# Antibody Fv variants against an ENTH domain-containing protein

The target is an ENTH domain-containing protein from Pancrustacea.

Target sequence: MSTFIRRYAKYINEKAISYRTVAFDFCKVKRGKEDGTLRTMATDQLLKTLPVLQAQLDALLDFDCTANELTNGVINSAFMLLFRDLIRLFACYNDGIINLLEKYFEMNKKQITRVF

Starting Fv, numbered sequentially along each chain: VH: QVQLQQSDAELVKPGASVKISCKASGYGPGMQTMHWVKQKPEQGLEWIGYIFPALGYTKYNEKFKGKATLTADKSSSTAYMQLNSLTSEDSAVYFCKMSGSEYWGQGTTLTVSS VL: DIVMTQSQKFMSTSLGNRVSVTCKASQNIDIFVAWFQQKPGQSPKTLIYSASNRASGVPDRFTGSGSGTDFTLTINNVQSEDLAEYFCQQTYNGPRTFGGGTKLEIK

Predicted structure:
């Protein structure tokens, strides 16, 4: 219990940091279509936003949940909410990557190194 | 119980590439990441990075960007690490370890002959 | 990067004694530390996760303690099979860095 709760709290804190940094919630923006928020974002802002998104995604993937922990109903419900966030974050991340790839030939060497 | 079986030891020449495999048997529930660790003789352990096979998402230790490439084949439950432009500094034992499990792979020894 | 420091590289003890292996983090990592045992020629084995939780099959004589920056693995009633190297690892943030290791010798 305590290990899972501490990991969950750490993720929620990272989600809050992301919100304070970019002024929106990655899990609540339009994604998966050409008019998605990160899909249409200007290159300079996108290069600042993707590292913040990656940090939130990495905090979510740091979970080491065992089979025994998932038998608790409260933990299982929290895990399903985390899975929803994971899918949403990854879709948002893909929108950003597609945007960058479309602009690849316009980026200078310094910008490319900063992302890759 | 999850078991991780790594590919056999490799002896390679400088400048070559090698691809090390790690096959998982018996996955646990949920979303598992596969981590890779380097151990040189008489030296400590270094975390290389992880792959999340369900989505193909990877995260690398900056020290290993450009050196290591992590991939996975979900259908065979196998993760891969490719090491490029090998030098004697890459001679080490490499381990895989799955998140949520106490078990490590048996290790794959890489010897780069210079 | 978070630096994990194991200040003692070597330790010697006698059978039945109590020994403590220490590990210090360069920043607060809460309880997110793991301890591993590695015998010569073998892969690491997880002993402790989340500072104090024993992994499955690990004898009760292994205990972990600490939070924040200072962590300890204690081996009570040392046995001959405890001859190994012991590593800490922070699991708080990537890169998941390791301590330098402490080799335990049995007199």
């Amino acid at each position: 219990m305590s290990t899972f709760i501490r990991r969950y709290a750490k993720y929620i804190n990272e989600k809050a940091i992301s919100y304070r940094t970019v002024a929106f919630d990655f899990c609540k923006v339009k994604r998966g279509k050409e008019d998605g928020t990160l899909r249409t974002m200007a290159t300079d802002q996108l290069l600042k936003t993707l590292p913040v998104l990656q940090a939130q995604l990495d905090a979510l993937l740091d979970f080491d949940c065992t089979a025994n922990e998932l038998t608790n109903g409260v933990i299982n419900s929290a895990f399903m909410l985390l899975f929803r966030d994971l899918i949403r974050l990854f879709a948002c991340y893909n929108d950003g990557i597609i945007n960058l790839l479309e602009k690849y030939f316009e980026m200078n060497k310094k910008q490319i190194t900063r992302v890759f | 119980q999850v078991q991780l079986q790594q590919s056999d030891a490799e002896l390679v020449k400088p400048g070559a590439s090698v691809k090390i495999s790690c096959k998982a048997s018996g996955y646990g529930p949920g979303m598992q990441t596969m981590h890779w660790v380097k151990q040189k003789p008489e030296q400590g352990l270094e975390w290389i990075g992880y792959i999340f096979p369900a989505l193909g998402y990877t995260k690398y230790n900056e020290k290993f960007k450009g050196k290591a490439t992590l991939t996975a084949d979900k259908s065979s439950s196998t993760a891969y690490m490719q090491l490029n432009s090998l030098t004697s500094e890459d001679s080490a034992v490499y381990f895989c370890k799955m998140s949520g499990s106490e078990y490590w792979g048996q290790g794959t020894t890489l010897t780069v002959s210079s | 990067d978070i630096v994990m420091t194991q200040s003692q590289k070597f330790m010697s003890t006698s059978l039945g004694n109590r020994v403590s292996v220490t590990c210090k983090a360069s920043q607060n990592i809460d309880i997110f530390v793991a301890w591993f045992q590695q015998k010569p020629g073998q892969s690491p084995k997880t002993l402790i996760y989340s500072a104090s939780n024993r992994a499955s099959g690990v004898p009760d004589r292994f205990t972990g303690s600490g939070s924040g920056t200072d962590f300890t693995l204690t081996i009570n009633n040392v046995q001959s099979e405890d001859l190994a190297e012991y590593f800490c690892q922070q699991t708080y943030n990537g890169p998941r860095t390791f301590g330098g290791g402490t080799k335990l010798e049995i007199k």

The structures and binding effects described here are a model's predictions, plausible but never measured.

## Heavy-chain CDR-H1 and CDR-H2

Heavy-chain p.Met31Leu leaves computed binding about level with the starting design, which is the first reference. Met31 lies against target Phe83 and Leu86, whereas leucine meets Phe79, apparently trading one hydrophobic contact for another.

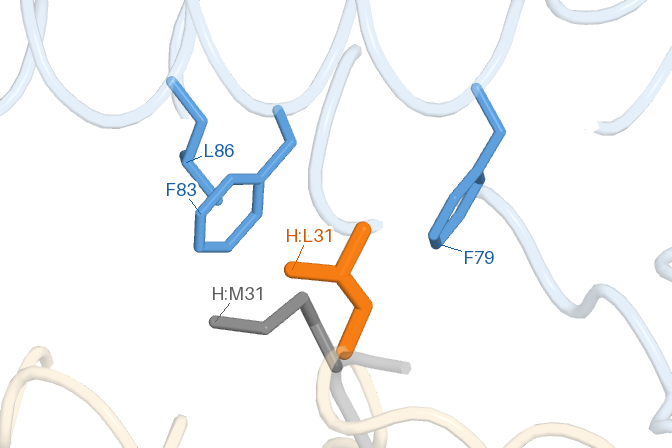
Heavy-chain p.Met31Leu near target Phe79, Phe83 and Leu86, with the old side chain gray, the new one orange and target residues blue. These views use one predicted model apiece and draw its polar contacts as dashes; the discussion ignores those that don't recur across predictions.

Heavy-chain p.Phe52Ile + p.Leu55Ile is predicted to destabilize the complex severely. In the reference, Phe52 covers target Leu61 and Leu86, and Leu55 reaches Leu86 and Phe90. The variant cannot be placed reliably on the target. Losing the broad ring may matter, but this pair cannot separate the swaps.

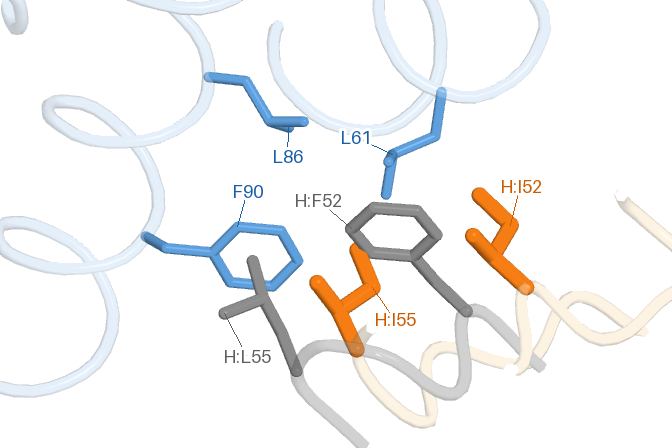
Heavy-chain p.Phe52Ile + p.Leu55Ile with target Leu61, Leu86 and Phe90.

Heavy-chain p.Thr33Ser comes out behind in the prediction. Threonine rests on target Leu61, which serine only grazes, probably because it lacks the methyl group. A hydrogen bond from light-chain Ser50 to target Thr3 also disappears.

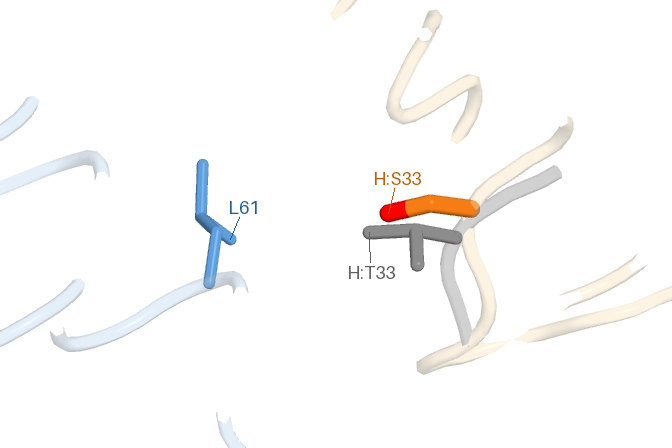
Heavy-chain p.Thr33Ser beside target Leu61.

On its own, heavy-chain p.Leu55Ile is predicted to be tolerated, with no real gain. Isoleucine keeps target Phe90 and releases Leu86, while heavy-chain Pro29 and Met31 pick up target Phe79 and Leu60, respectively. The earlier double swap therefore probably suffers from p.Phe52Ile, alone or in combination.

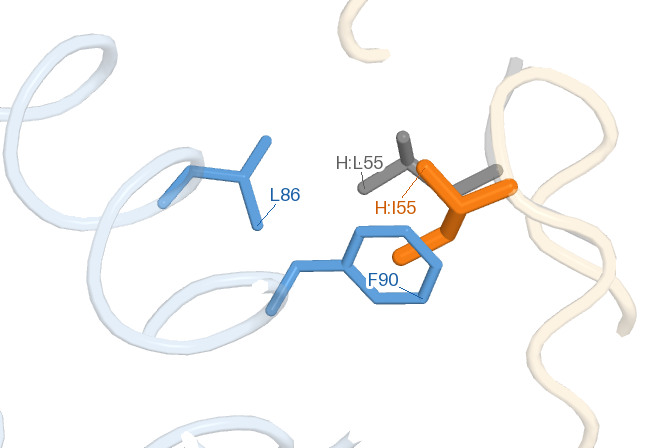
Heavy-chain p.Leu55Ile with target Leu86 and Phe90.

## CDR-L3 and the heavy-chain loops

With light-chain p.Tyr92Ile, computed binding goes down. Both residues lie against target Lys10 and hydrogen-bond to it through their backbone, but the neighboring light-chain Asn93 loses its own bond to Lys10. The aromatic ring may help hold the lysine in place.

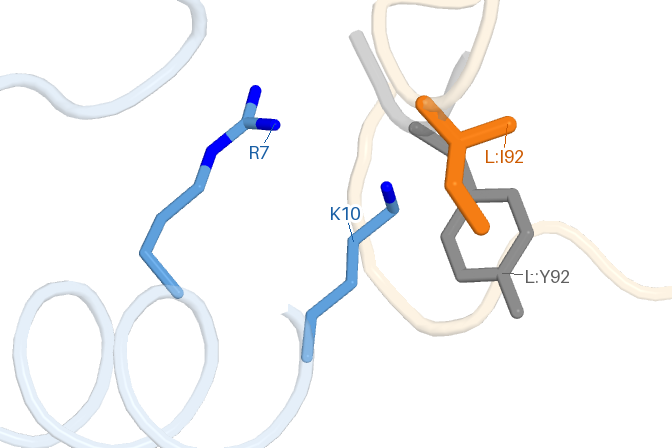
Light-chain p.Tyr92Ile near target Arg7 and Lys10.

Heavy-chain p.Thr33Tyr is expected to be a far weaker binder. Threonine fits against target Leu61, but tyrosine yields no dependable pose. Taken with the serine variant, this suggests a snug space with no room for a ring.

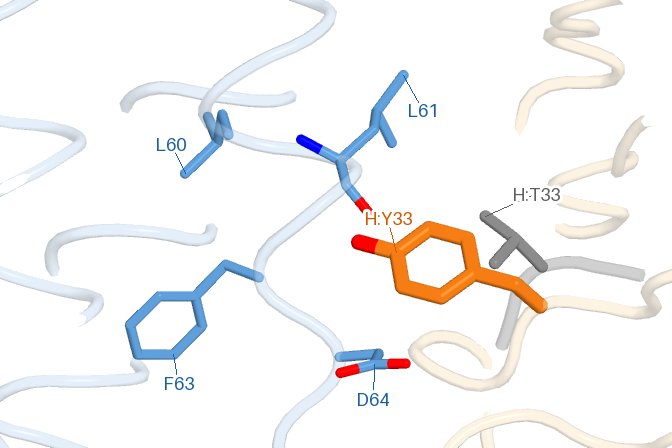
Heavy-chain p.Thr33Tyr with target Leu60, Leu61, Phe63 and Asp64.

Heavy-chain p.Tyr57Val is predicted to be highly damaging. Tyr57 spans target Leu57, Leu61 and Tyr93 and hydrogen-bonds to Asp58. Valine has neither the reach nor the hydroxyl, and the model finds no convincing placement. This reference seems to lean heavily on the tyrosine.

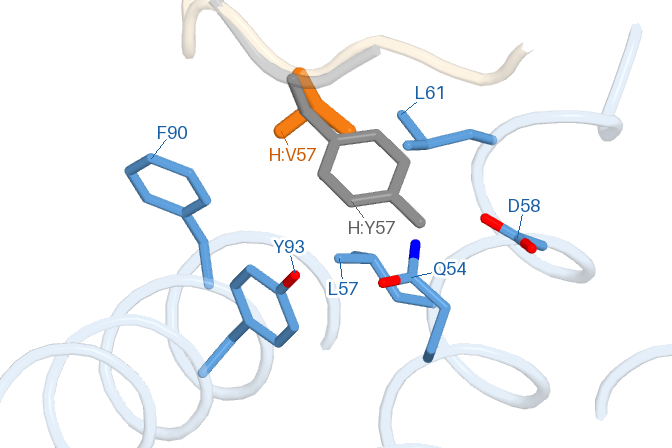
Heavy-chain p.Tyr57Val among target Gln54, Leu57, Asp58, Leu61, Phe90 and Tyr93.

Heavy-chain p.Tyr50Ala + p.Ser99Lys lowers computed binding. Alanine gives up Tyr50's hydrogen bond to target Asp58 and its packing on Leu61. In CDR-H3, where serine only brushes target Phe63 and Asp64, lysine bonds to the Phe63 backbone and lies against Asp64. The pose shifts, and heavy-chain Met31, Thr33 and Phe52 each lose hydrophobic contact. Neither swap can be blamed from this variant alone.

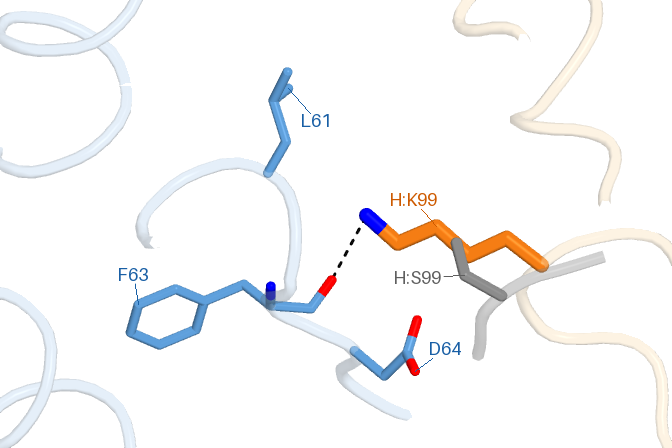
Heavy-chain p.Ser99Lys near target Leu61, Phe63 and Asp64.

Heavy-chain p.Met31Phe + p.Gln32Lys comes out ahead in the prediction and becomes the reference. Where methionine meets target Phe83 and Leu86, phenylalanine also reaches Leu60, Leu61, Phe63, Phe79 and Leu82. Gln32 has no stable partner, and Lys32 only skims target Asp64 and Cys65. Heavy-chain Thr33 loses touch with target Leu61. A ring filling a hydrophobic pocket is the likeliest explanation for the gain, although neither swap is tried alone.

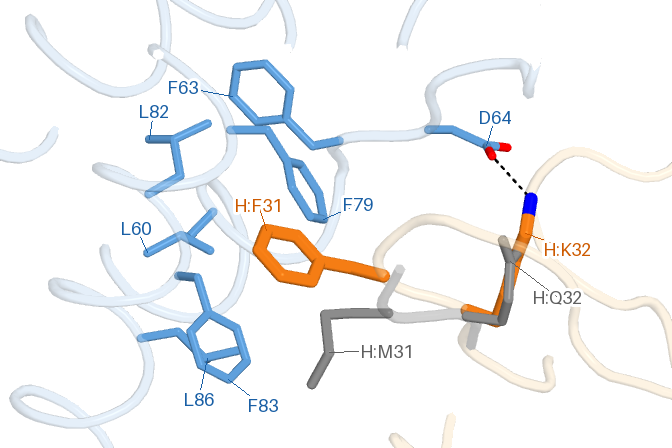
Heavy-chain p.Met31Phe + p.Gln32Lys with target Leu60, Phe63, Asp64, Phe79, Leu82, Phe83 and Leu86.

## The charged patch and its surroundings

Light-chain p.Thr91Glu is predicted to stabilize the complex and is carried forward. The backbone hydrogen bond to target Arg7 stays, while threonine's side-chain bond to it becomes a salt bridge. Light-chain Arg96 gains a salt bridge to target Asp58, and heavy-chain Gly100 loses its backbone bond to target Asp64. An acid plausibly suits this spot, since Arg96 sits close to the similarly charged Arg7 in the starting design.

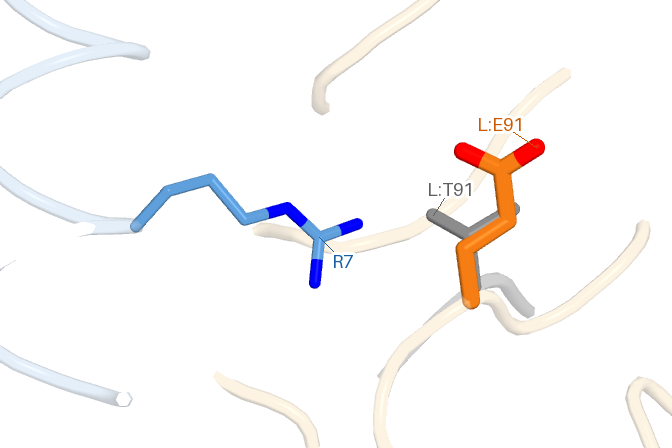
Light-chain p.Thr91Glu facing target Arg7.

Computed binding goes up with heavy-chain p.Ser99Lys alone, and this variant becomes the reference. Serine has no lasting contact here, whereas lysine reaches target Asp62, packing against it and hydrogen-bonding to its backbone. Length and a positive tip seem to suit this acidic stretch. The earlier paired loss thus probably comes from p.Tyr50Ala, though the background differs.

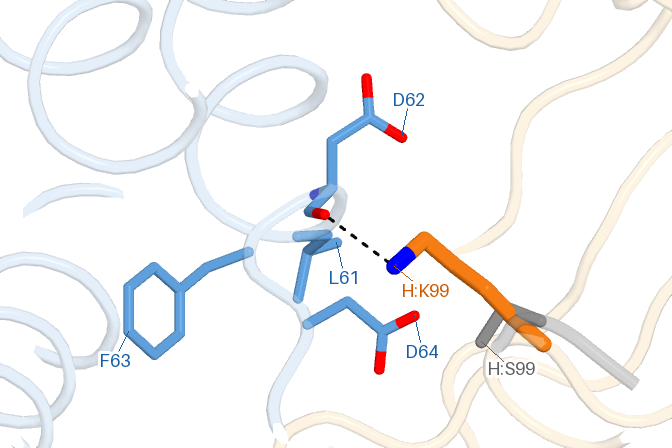
Heavy-chain p.Ser99Lys with target Leu61, Asp62, Phe63 and Asp64.

Light-chain p.Ile31Gln, in CDR-L1, makes no clear difference to the prediction and is not kept. Glutamine retains isoleucine's packing on target Arg6 and adds a hydrogen bond. However, light-chain Asp30 loses its salt bridge to Arg6, and light-chain Ser50 its packing on target Thr3, so the effects may cancel.

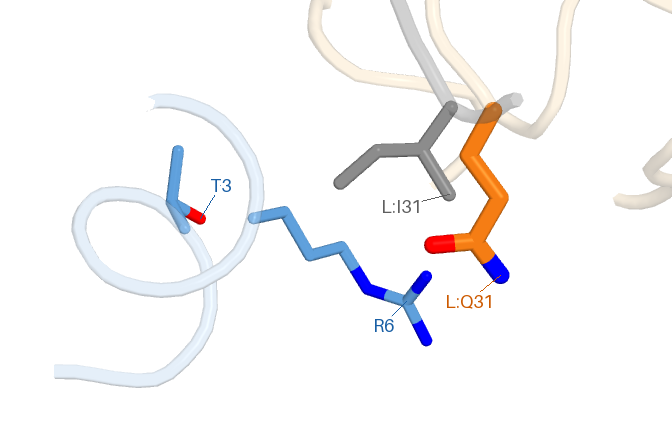
Light-chain p.Ile31Gln beside target Thr3 and Arg6.

Heavy-chain p.Leu55Val is expected to bind about as well as the reference, which stays unchanged. Like isoleucine, valine keeps target Phe90 and drops Leu86. Heavy-chain Phe52 now reaches Phe90 too, and heavy-chain Lys65 meets target Phe116. The Leu86 contact appears dispensable at position 55.

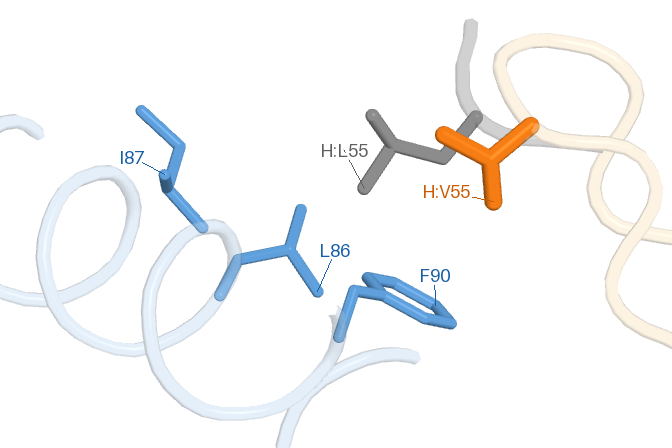
Heavy-chain p.Leu55Val near target Leu86, Ile87 and Phe90.

Heavy-chain p.Lys99Ala falls far behind in the prediction. Alanine cannot reach target Asp62 as lysine does. CDR-H1 loosens too, with Pro29 leaving target Ala67 and Leu70, and Phe31 leaving Leu60. The lysine may therefore help seat the neighboring loop.

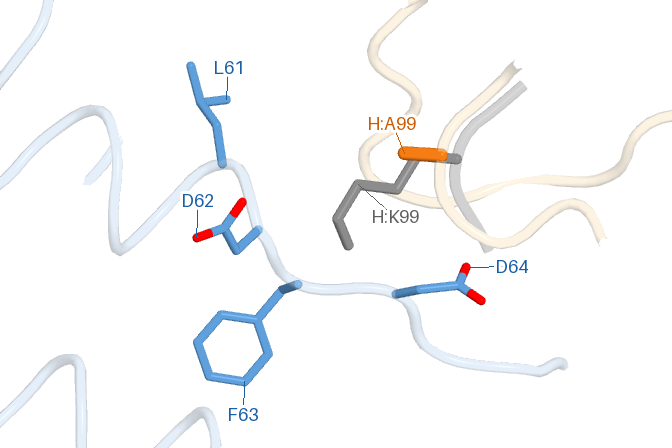
Heavy-chain p.Lys99Ala with target Leu61, Asp62, Phe63 and Asp64.

Heavy-chain p.Gly30Ser + light-chain p.Asp30Ala is predicted to destabilize the complex. Glycine's faint contact with target Phe79 and aspartate's salt bridge to Arg6 both vanish, and neither replacement finds a steady partner. The same CDR-H1 contacts slip, and heavy-chain Lys99 ends up near the positive target Arg7. The lost charge pair, an altered loop shape or both could be responsible.

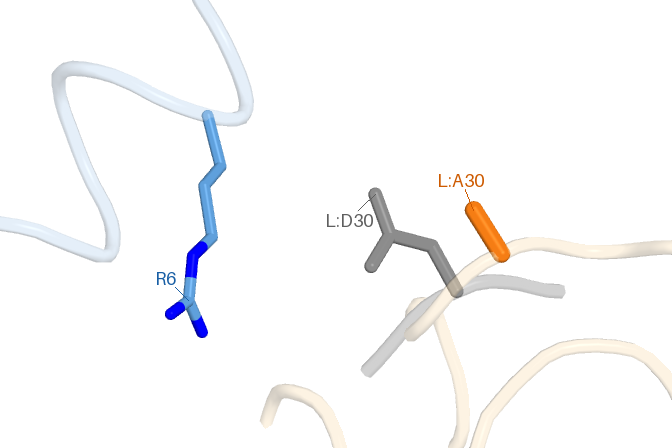
Light-chain p.Asp30Ala beside target Arg6.

## Heavy-chain position 57 and light-chain position 91

Computed binding drops sharply with heavy-chain p.Tyr57Arg. In this reference, tyrosine covers target Leu57, Leu61, Phe90 and Tyr93. Arginine keeps the leucines and forms a salt bridge to Asp58, but loses the aromatic partners, and the CDR-H1 contacts slip again. The salt bridge seemingly cannot pay for putting a charge on this hydrophobic surface.

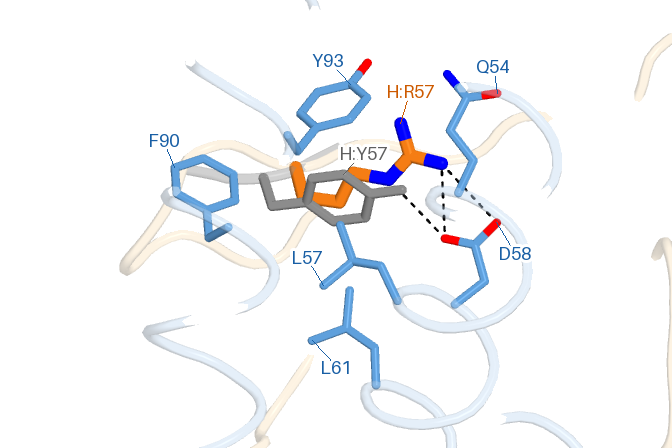
Heavy-chain p.Tyr57Arg among target Gln54, Leu57, Asp58, Leu61, Phe90 and Tyr93.

Heavy-chain p.Tyr57Val, tried on the current reference, is predicted to be tolerated and is not adopted. Valine holds target Leu57 and Phe90 while giving up Leu61 and Tyr93. The same swap is highly damaging in the starting design's prediction, so the contacts gained since may make the ring less necessary.

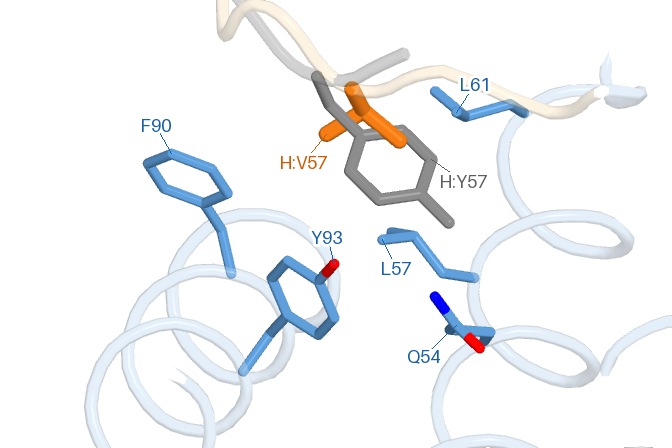
Heavy-chain p.Tyr57Val with target Gln54, Leu57, Leu61, Phe90 and Tyr93.

Light-chain p.Glu91Gln leaves computed binding essentially unchanged, and glutamate stays. Both residues hydrogen-bond to target Arg7 through their backbone, and the earlier salt bridge is absent from this reference. The advantage over threonine may owe more to a longer polar side chain than to charge, but the contacts do not settle this.

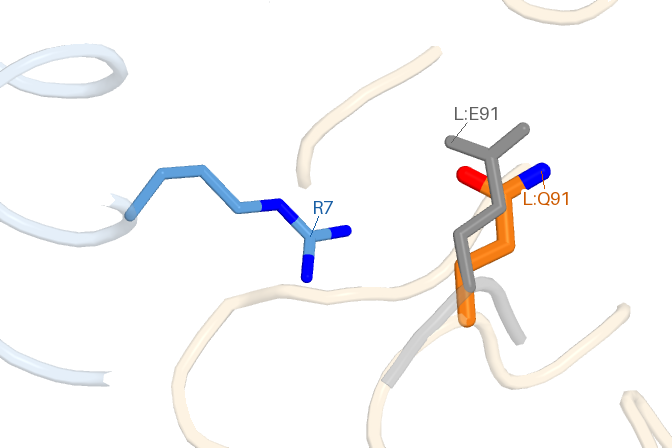
Light-chain p.Glu91Gln facing target Arg7.

## The whole interface

The best design carries heavy-chain p.Met31Phe + p.Gln32Lys + p.Ser99Lys and light-chain p.Thr91Glu. Its interface is modelled with confidence, and it is expected to be a far stronger binder than the starting Fv.

Final sequence: VH: QVQLQQSDAELVKPGASVKISCKASGYGPGFKTMHWVKQKPEQGLEWIGYIFPALGYTKYNEKFKGKATLTADKSSSTAYMQLNSLTSEDSAVYFCKMKGSEYWGQGTTLTVSS VL: DIVMTQSQKFMSTSLGNRVSVTCKASQNIDIFVAWFQQKPGQSPKTLIYSASNRASGVPDRFTGSGSGTDFTLTINNVQSEDLAEYFCQQEYNGPRTFGGGTKLEIK

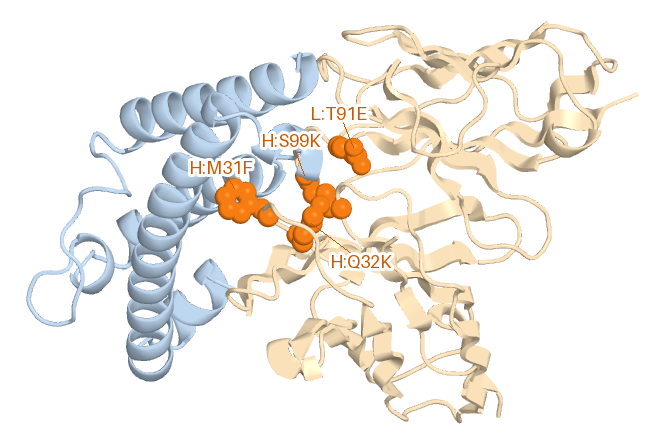
The final complex, with the target pale blue, the binder pale orange and side chains that differ from the start as orange spheres.

The predictions favor a heavy chain that covers the target's hydrophobic helical surface. Phe31, introduced together with Lys32, fills the pocket between target Leu60, Phe63, Phe79 and Leu86. Aromatics at heavy-chain positions 50 and 52 appear worth keeping over target Leu61, while position 55 accepts leucine, isoleucine or valine. Position 57 favors a hydrophobic residue, with tyrosine the safer choice across backgrounds.

On the polar side, the predictions favor heavy-chain Lys99 reaching target Asp62, and light-chain Arg96 pairs with target Asp58 and Asp62 in the final model. The target's Arg6, Arg7 and Lys10 are best met by glutamate or glutamine at light-chain position 91, tyrosine at 92 and probably aspartate at 30.

The swaps predicted to be worth avoiding are serine or tyrosine at heavy-chain position 33, arginine at 57, a short side chain at 99 and isoleucine at light-chain position 92. A new salt bridge is no guarantee of better computed binding, and a swap's predicted effect can change with the rest of the interface.